Q: The site on this molybdopterin converting factor small subunit, from Cunninghamellaceae, mixes greasy side chains with acidic ones and exposed loop backbone. An antibody Fv has to cover the first without stranding the polar groups.

The target: MGSVKVLYFARMADITKIASEQVELDPSLETVEDVLGVLLKKYDSDFAKLLDICMFAVDMEYVSRSHPLGPGQEMAIIPPVSGG

The starting Fv: VH: QVQLVQSGAEVKKPGSSVKVSCKASGGSISDFIVSWVRQAPGQGLEWMGWIIPIRGVTNYAQKFQGRVIITADESSNTAYMELNSLKSEDTAVYYCAKGGDRRSAETGKRGTGALDIWGQGTMVTVSS VL: DIVLTQTPLSLPVSLGDQASISCRSSQSLLDSSGNYLLHWYLQKPGQSPKLLIYKASNRFSGVPDRFSGSGSGTDFTLKISRVEAEDLGVYFCSQTFSMMGYTFGAGTKLELK

Modelled complex:
Amino acid sequence: MGSVKVLYFARMADITKIASEQVELDPSLETVEDVLGVLLKKYDSDFAKLLDICMFAVDMEYVSRSHPLGPGQEMAIIPPVSGG
Amino acid sequence: QVQLVQSGAEVKKPGSSVKVSCKASGGSISDFIVSWVRQAPGQGLEWMGWIIPIRGVTNYAQKFQGRVIITADESSNTAYMELNSLKSEDTAVYYCAKGGDRRSAETGKRGTGALDIWGQGTMVTVSS
Amino acid sequence: DIVLTQTPLSLPVSLGDQASISCRSSQSLLDSSGNYLLHWYLQKPGQSPKLLIYKASNRFSGVPDRFSGSGSGTDFTLKISRVEAEDLGVYFCSQTFSMMGYTFGAGTKLELK
Repeated sequence: MGSVKVLYFARMADITKIASEQVELDPSLETVEDVLGVLLKKYDSDFAKLLDICMFAVDMEYVSRSHPLGPGQEMAIIPPVSGG
Repeated sequence: QVQLVQSGAEVKKPGSSVKVSCKASGGSISDFIVSWVRQAPGQGLEWMGWIIPIRGVTNYAQKFQGRVIITADESSNTAYMELNSLKSEDTAVYYCAKGGDRRSAETGKRGTGALDIWGQGTMVTVSS
Repeated sequence: DIVLTQTPLSLPVSLGDQASISCRSSQSLLDSSGNYLLHWYLQKPGQSPKLLIYKASNRFSGVPDRFSGSGSGTDFTLKISRVEAEDLGVYFCSQTFSMMGYTFGAGTKLELK
């Protein structure tokens, strides 16, 4: 199968306390939305609330939650950030 | 279409800082990812970092971490790259380049996945 | 980091020759959509780089059909079927597979014999 690397930035990294993690794929995990579902089971309500207002990027393109994900890819979870 | 116009050449002393601007036209800077890439004289291309301007989220190449600051200002439609503690080996042409565009899956248009539009470059010379 | 190795570093040609440039990646660049995130740029003297080929084999808008890209896995090739004077310059391959660090090959200078 393989894994996807999830990258956390700004407040999202503060909540997860890590900059990135691997999410193992199985046949049921095909999209951004599917991988987010795995993360929602791992983290608490602060993560879920912030995730609702995040954008996502894969391969340096902005993507929707329906965008496909596969082994070896990286997905950035991009929260709102004041200042830069 | 989208065009990127950069600020003019600069001559700097070692230890100082430079801030290069990259103004977008034909589109909003908030709609795409901006990368900065440099090229020392006679050398290849070296990616420095990117910014997602609508969110202000940045990511820097490890080599430049701690010395580079990439920002964007939506009101002026301009991205910026500041490089601090300049050394002679920082003498290079600095480019901004457009990456992925968040506008419209409704057209069915997929992105190139590449840096498809580049600024004209800004020569920064660091000498005593 | 993903290392891209270009060969040759210098490619002397006569106008009208066929030219072939190789780029080898230290790891697979295949995304989940079946695309290879390997791109080719041409930088003419005194100019910024310009995109030629994206996702291994797709010509960017306005690029002549004498340019073609191919490859899979880790091995990629740019071909020019008949070199013209305006094709001279430095060719770079680049990957955008890793959001943590884009990389470029060292470049191949296409020059007259």

What is the evidence?

A: All structures and binding effects here are computed, not measured. Numbering runs sequentially along each chain, rather than by an antibody scheme.

Q: The first step is light-chain S98T, in CDR-L3, where serine hydrogen-bonds to the target's strand residue E74. How does it alter recognition?

A: Predicted recognition improves greatly, making this the current lead. Threonine rests against E74 without that bond, while light-chain S32 gains contacts along the target's P68–Q73 loop. The added methyl may seat the light chain more snugly.

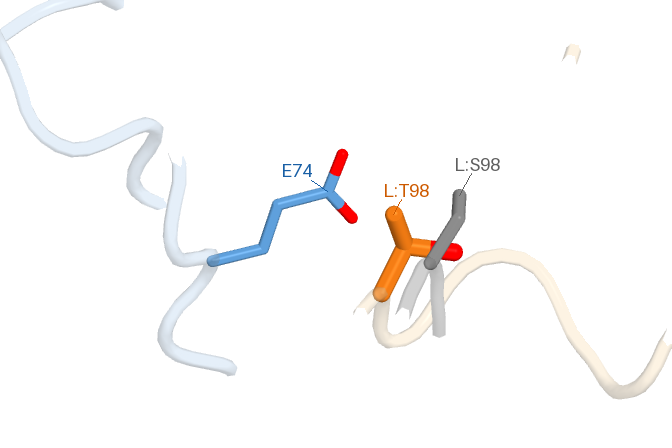
Light-chain S98T beside target E74, with the old side chain gray, the new one orange and target residues blue. Each close-up shows one of several predicted models, with close polar atoms joined by dashes; the text goes by what most predictions agree on, which may be fewer bonds.

Q: Heavy-chain G111, in CDR-H3, only grazes target E61. Does G111S reduce binding?

A: No, predicted binding holds, and the lead is unchanged. Serine hydrogen-bonds to E61, but perhaps that merely repays the cost of displacing water.

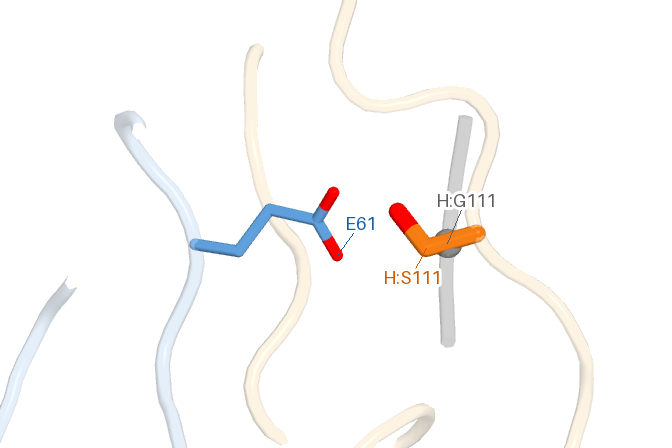
Heavy-chain G111S with target E61.

Q: Heavy-chain I52, in CDR-H2, lies against target Y62 and I78. Light-chain D31, in CDR-L1, sits near the similarly charged target D59. I52H with D31K: good idea or bad?

A: Bad; predicted binding drops sharply. The complex cannot be placed reliably, so there are no new contacts to read. Polar histidine may suit that greasy patch poorly, but lysine could equally be responsible.

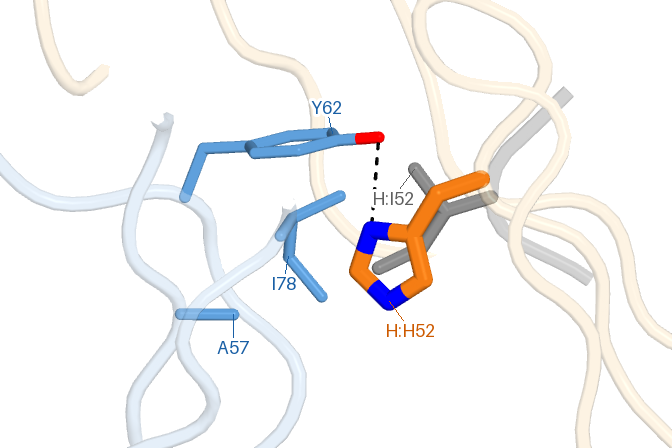
Heavy-chain I52H with target A57, Y62 and I78.

Q: Light-chain G101, in CDR-L3, brushes target M60. How does G101S alter recognition?

A: It worsens in the prediction. Serine finds no lasting partner, although light-chain M100 gains contact with target E74. The contacts don't explain the loss; the loop may need glycine's flexibility.

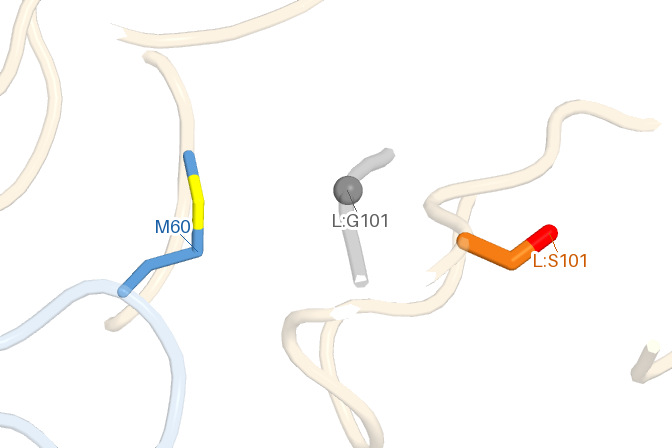
Light-chain G101S with target M60.

Q: Heavy-chain D101, in CDR-H3, skims target Y62. Light-chain S32, in CDR-L1, nestles against target P68 and L69 and hydrogen-bonds to their backbone and to Q73. Does D101N with S32G reduce binding?

A: No, predicted binding increases, and this becomes the current lead. Asparagine still skims Y62, glycine keeps only a backbone bond to Q73, and heavy-chain I33 gains contact with target E61. Shedding negative charge near an acidic surface may help, as may a more pliable CDR-L1, but the replacements cannot be credited separately.

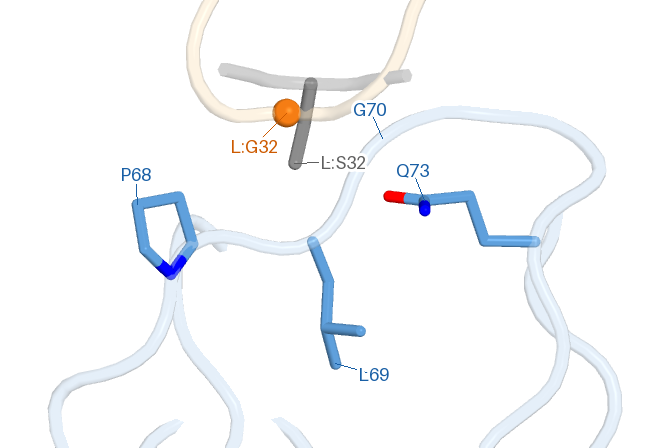
Light-chain S32G with target P68, L69, G70 and Q73.

Q: Light-chain D31 still faces the negative charge of target D59. Is D31R a good idea?

A: A bad one; predicted affinity falls. Arginine forms a salt bridge with D59 and hydrogen-bonds to target G72's backbone. However, the backbone bonds from heavy-chain G100 to target M60 and from light-chain G32 to target Q73 disappear. Accommodating the long side chain probably costs more than the charge pairing returns.

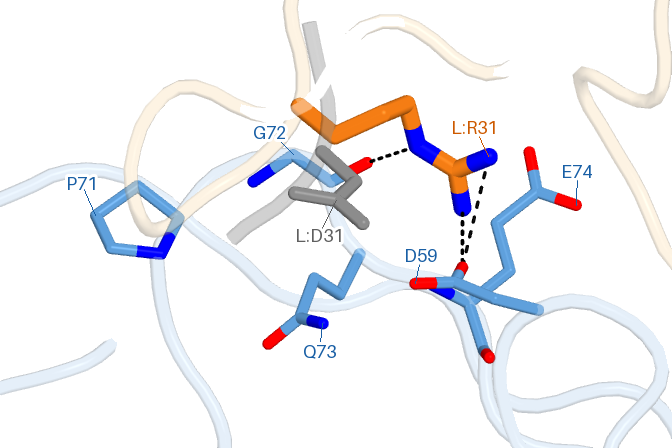
Light-chain D31R, with the old binder laid onto the new pose, near target D59, P71, G72, Q73 and E74.

Q: Heavy-chain R55, in CDR-H2, lies across target M55 and I78 through P80, hydrogen-bonding to the backbone of I78 and P79. Heavy-chain A105, in CDR-H3, touches target Y62. How does R55F with A105I alter recognition?

A: Modelled recognition becomes much worse. Isoleucine reaches target V63 as well as Y62. Phenylalanine covers arginine's patch without its hydrogen bonds, and heavy-chain I54 loses target M55. The missing bonds are a plausible cause, though this pair cannot establish that.

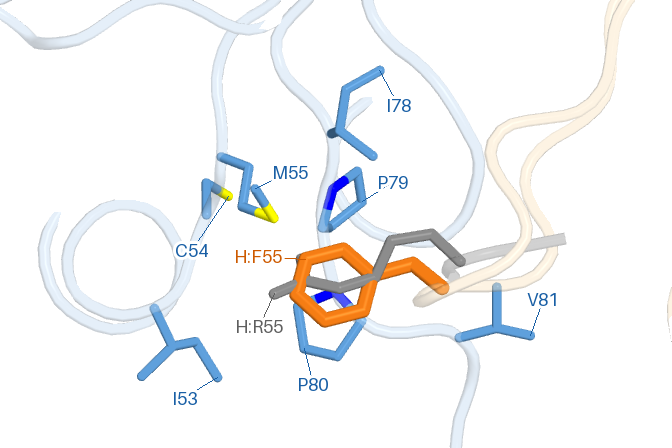
Heavy-chain R55F with target I53, C54, M55, I78, P79, P80 and V81.

Q: Take heavy-chain A105I, beside target Y62, with light-chain D31S, beside target D59. Does that pair reduce binding?

A: No, it increases predicted binding and becomes the current lead. Isoleucine spans Y62 and V63, while serine lightly touches target D59 and Q73. Extra hydrophobic cover and relief of charge repulsion without bulk could both contribute; neither is isolated.

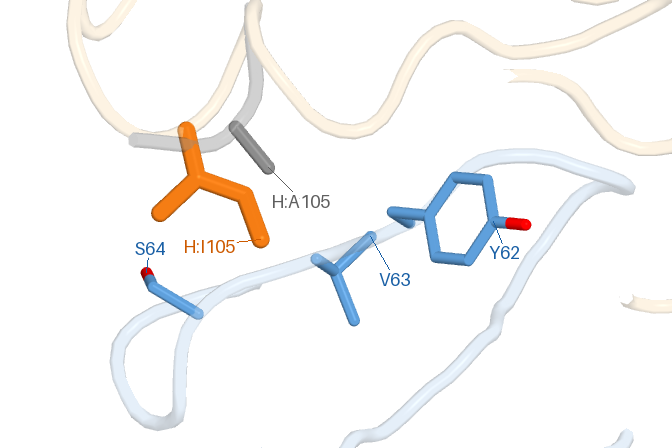
Heavy-chain A105I with target Y62, V63 and S64.

Q: Heavy-chain F32, in CDR-H1, hydrogen-bonds through its backbone to target Y62. Heavy-chain G100, in CDR-H3, pairs backbone to backbone with target M60. F32K with G100W: good or bad?

A: Bad, with a large predicted loss. The binder shifts, both bonds vanish, and heavy-chain I33 leaves target M60, E61 and Y62. A new salt bridge from heavy-chain R110 to E61 does not compensate. Tryptophan probably cannot fit where glycine approaches so closely, though lysine may contribute.

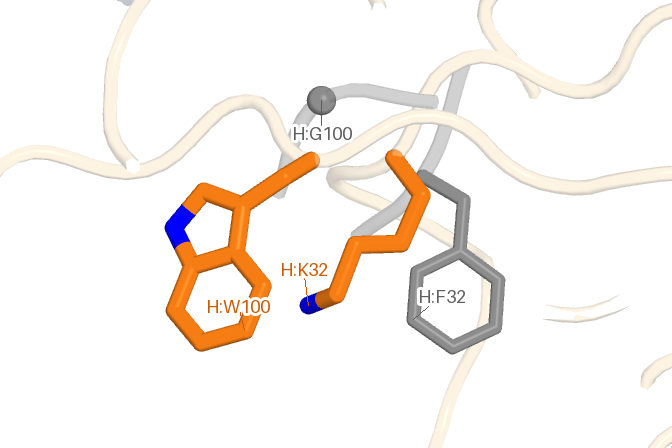
Heavy-chain G100W and F32K, with the old binder laid onto the new pose and no target residue close enough to draw.

Q: Heavy-chain N59, in CDR-H2, rests on target F9, and heavy-chain G111 grazes target E61. How does N59W with G111H alter recognition?

A: Predicted recognition worsens markedly. Tryptophan keeps the F9 contact and histidine's backbone bonds to E61. Despite further new polar contacts, heavy-chain G100 and light-chain G32 lose their backbone bonds. Either larger residue might be levering the surfaces apart.

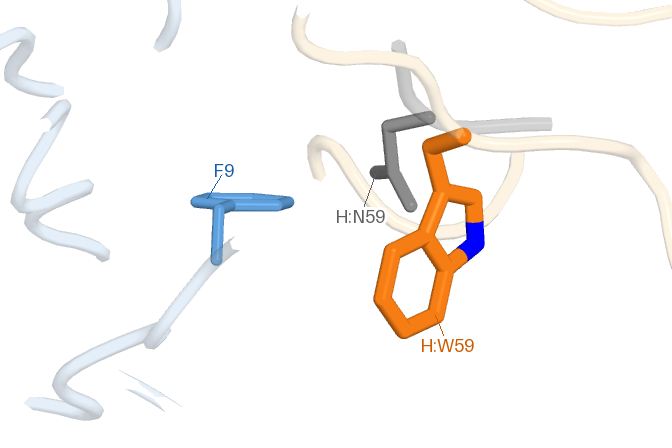
Heavy-chain N59W with target F9.

Q: Light-chain position 31, now serine, brushes target D59 and Q73. Does S31R reduce binding?

A: Yes, heavily, in the prediction. Arginine bonds to target G72's backbone, this time without a salt bridge. Light-chain G32 loses its bond to Q73, and light-chain F97 loses G72 and Q73. As with D31R, length seems to disrupt the neighbours.

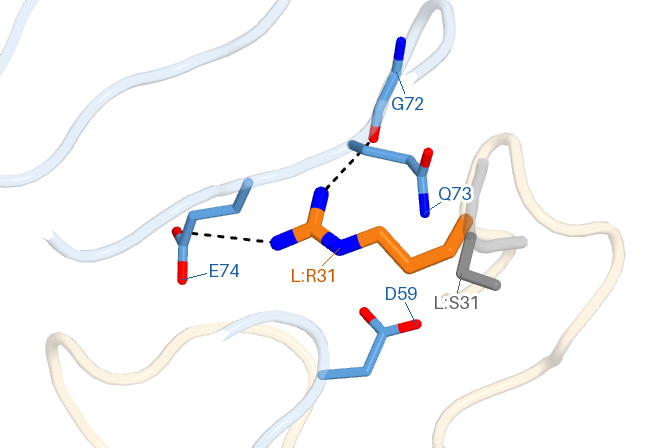
Light-chain S31R, with the old binder laid onto the new pose, near target D59, G72, Q73 and E74.

Q: In the current lead, heavy-chain R55 covers the same patch and bonds to the backbone of target I53 and I78. Is R55F alone a good idea?

A: No, predicted affinity drops steeply. Phenylalanine adds contact with target C54 and a backbone bond to V81, but arginine's bonds go, as do the contacts of heavy-chain W50 and G100 with target M60. The site seems to need arginine's combination of a greasy stem and a hydrogen-donating tip.

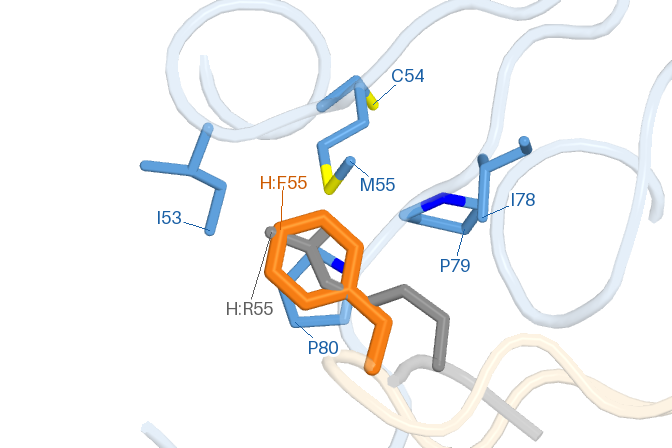
Heavy-chain R55F with target I53, C54, M55, I78, P79 and P80.

Q: Light-chain F97, in CDR-L3, leans on target G72 and Q73. How does F97Y alter recognition?

A: Computed recognition worsens. Tyrosine keeps both contacts and adds a hydrogen bond to target P71's backbone, so the contacts offer no explanation. Stripping water from the hydroxyl may cost more than the bond earns.

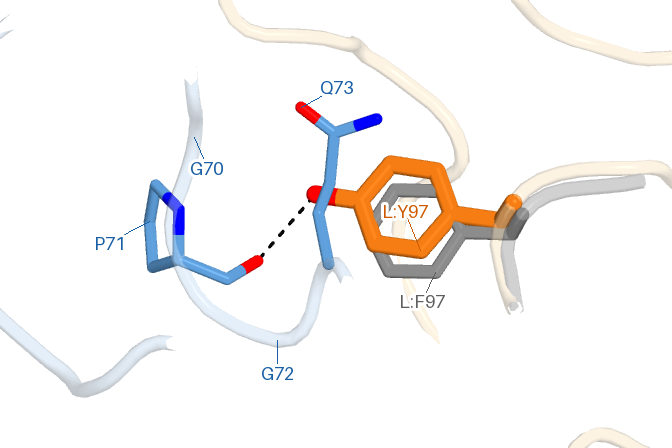
Light-chain F97Y with target G70, P71, G72 and Q73.

Q: Heavy-chain R55 bridges target I53 and I78, and light-chain T98 rests against target E74. Does R55N with T98V reduce binding?

A: Yes, the predicted reduction is large. Valine keeps the E74 contact. Asparagine bonds to target P79's backbone and touches V81, but abandons M55, I78 and P80. It is probably too short, although valine's share is unknown.

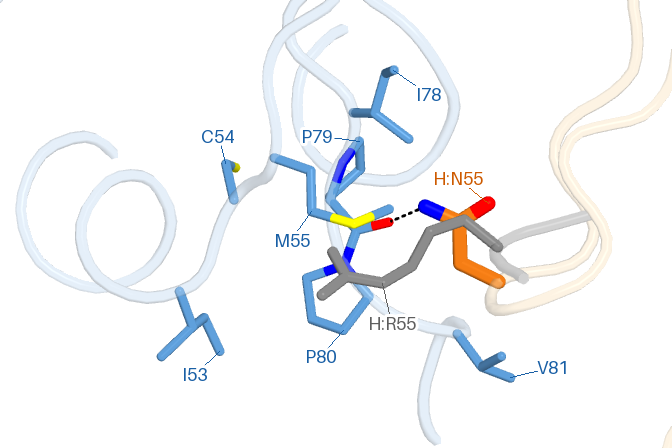
Heavy-chain R55N with target I53, C54, M55, I78, P79, P80 and V81.

Q: What about heavy-chain R55Y, at that same patch, with heavy-chain G100A, at the backbone pairing with target M60: good or bad?

A: Bad; expected binding falls a long way. Tyrosine covers the patch and bonds to target I53's backbone, but not I78's. Alanine loses the M60 bond, heavy-chain F32 its bond to target Y62, and heavy-chain I33 its contact with M60 and E61. Even a methyl may crowd position 100, but either replacement could be responsible.

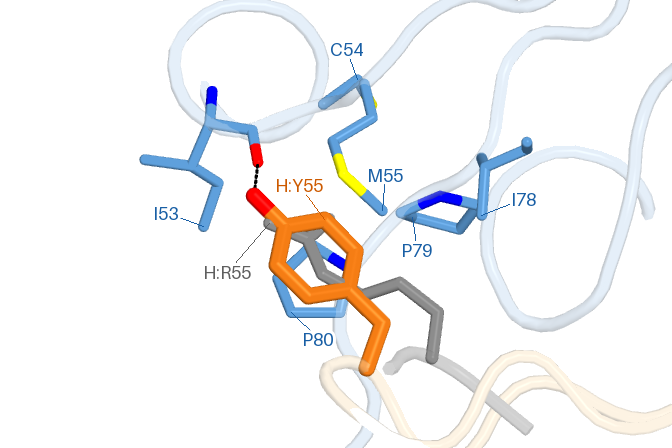
Heavy-chain R55Y with target I53, C54, M55, I78, P79 and P80.

Q: Light-chain S33, in CDR-L1, just reaches target P68. How does S33N alter recognition?

A: Predicted recognition declines. Asparagine brushes target Q73 instead. Farther off, the heavy chain gains contacts with target V81, but its W50 loses target M60 and its R55 loses the I78 bond. A small overall rocking may be responsible; the local contacts explain little.

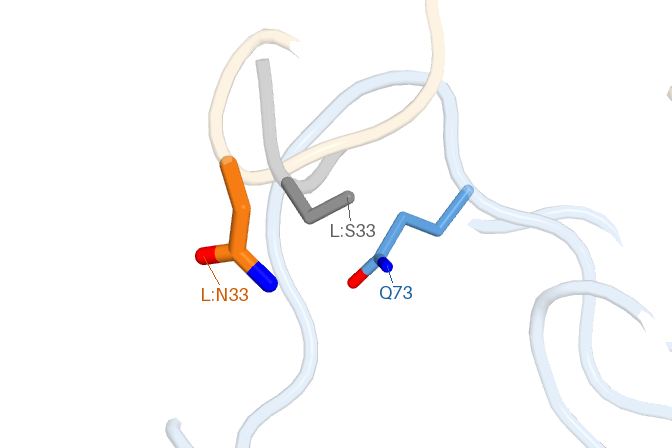
Light-chain S33N, with the old binder laid onto the new pose, near target Q73.

Q: Which design comes out best overall?

A: The one carrying light-chain D31S, S32G and S98T with heavy-chain D101N and A105I. Its interface is confidently modelled, and its predicted binding is far better than the starting Fv's.

Its sequence: VH: QVQLVQSGAEVKKPGSSVKVSCKASGGSISDFIVSWVRQAPGQGLEWMGWIIPIRGVTNYAQKFQGRVIITADESSNTAYMELNSLKSEDTAVYYCAKGGNRRSIETGKRGTGALDIWGQGTMVTVSS VL: DIVLTQTPLSLPVSLGDQASISCRSSQSLLSGSGNYLLHWYLQKPGQSPKLLIYKASNRFSGVPDRFSGSGSGTDFTLKISRVEAEDLGVYFCSQTFTMMGYTFGAGTKLELK

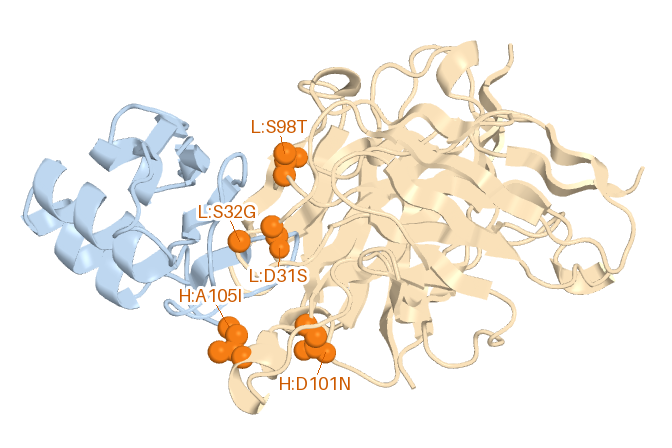
The whole final complex, with the target pale blue, the binder pale orange and side chains that differ from the start as orange spheres.

Q: What does this target want from a binder?

A: The predictions favor hydrophobic cover over target F9, M55, M60, Y62 and I78, supplied by heavy-chain I33, W50, I52, I54 and V57, with light-chain M99 and Y102 also meeting M60. Backbone hydrogen bonds complete the interface: heavy-chain G100 to target M60, heavy-chain T112 and G113 to E61, light-chain G32 to Q73, and light-chain M99 and M100 to E74.

They favor arginine at heavy-chain 55 and, on the light chain, threonine at 98, phenylalanine at 97, glycine at 101 and serine at 33. Small, uncharged residues at light-chain 31 and 32, and asparagine and isoleucine at heavy-chain 101 and 105, have support only from paired replacements.

They disfavor arginine at light-chain 31 and, less certainly, anything larger than glycine at heavy-chain 100. Above all, they argue against gaining a salt bridge or hydrogen bond at the expense of the existing backbone fit.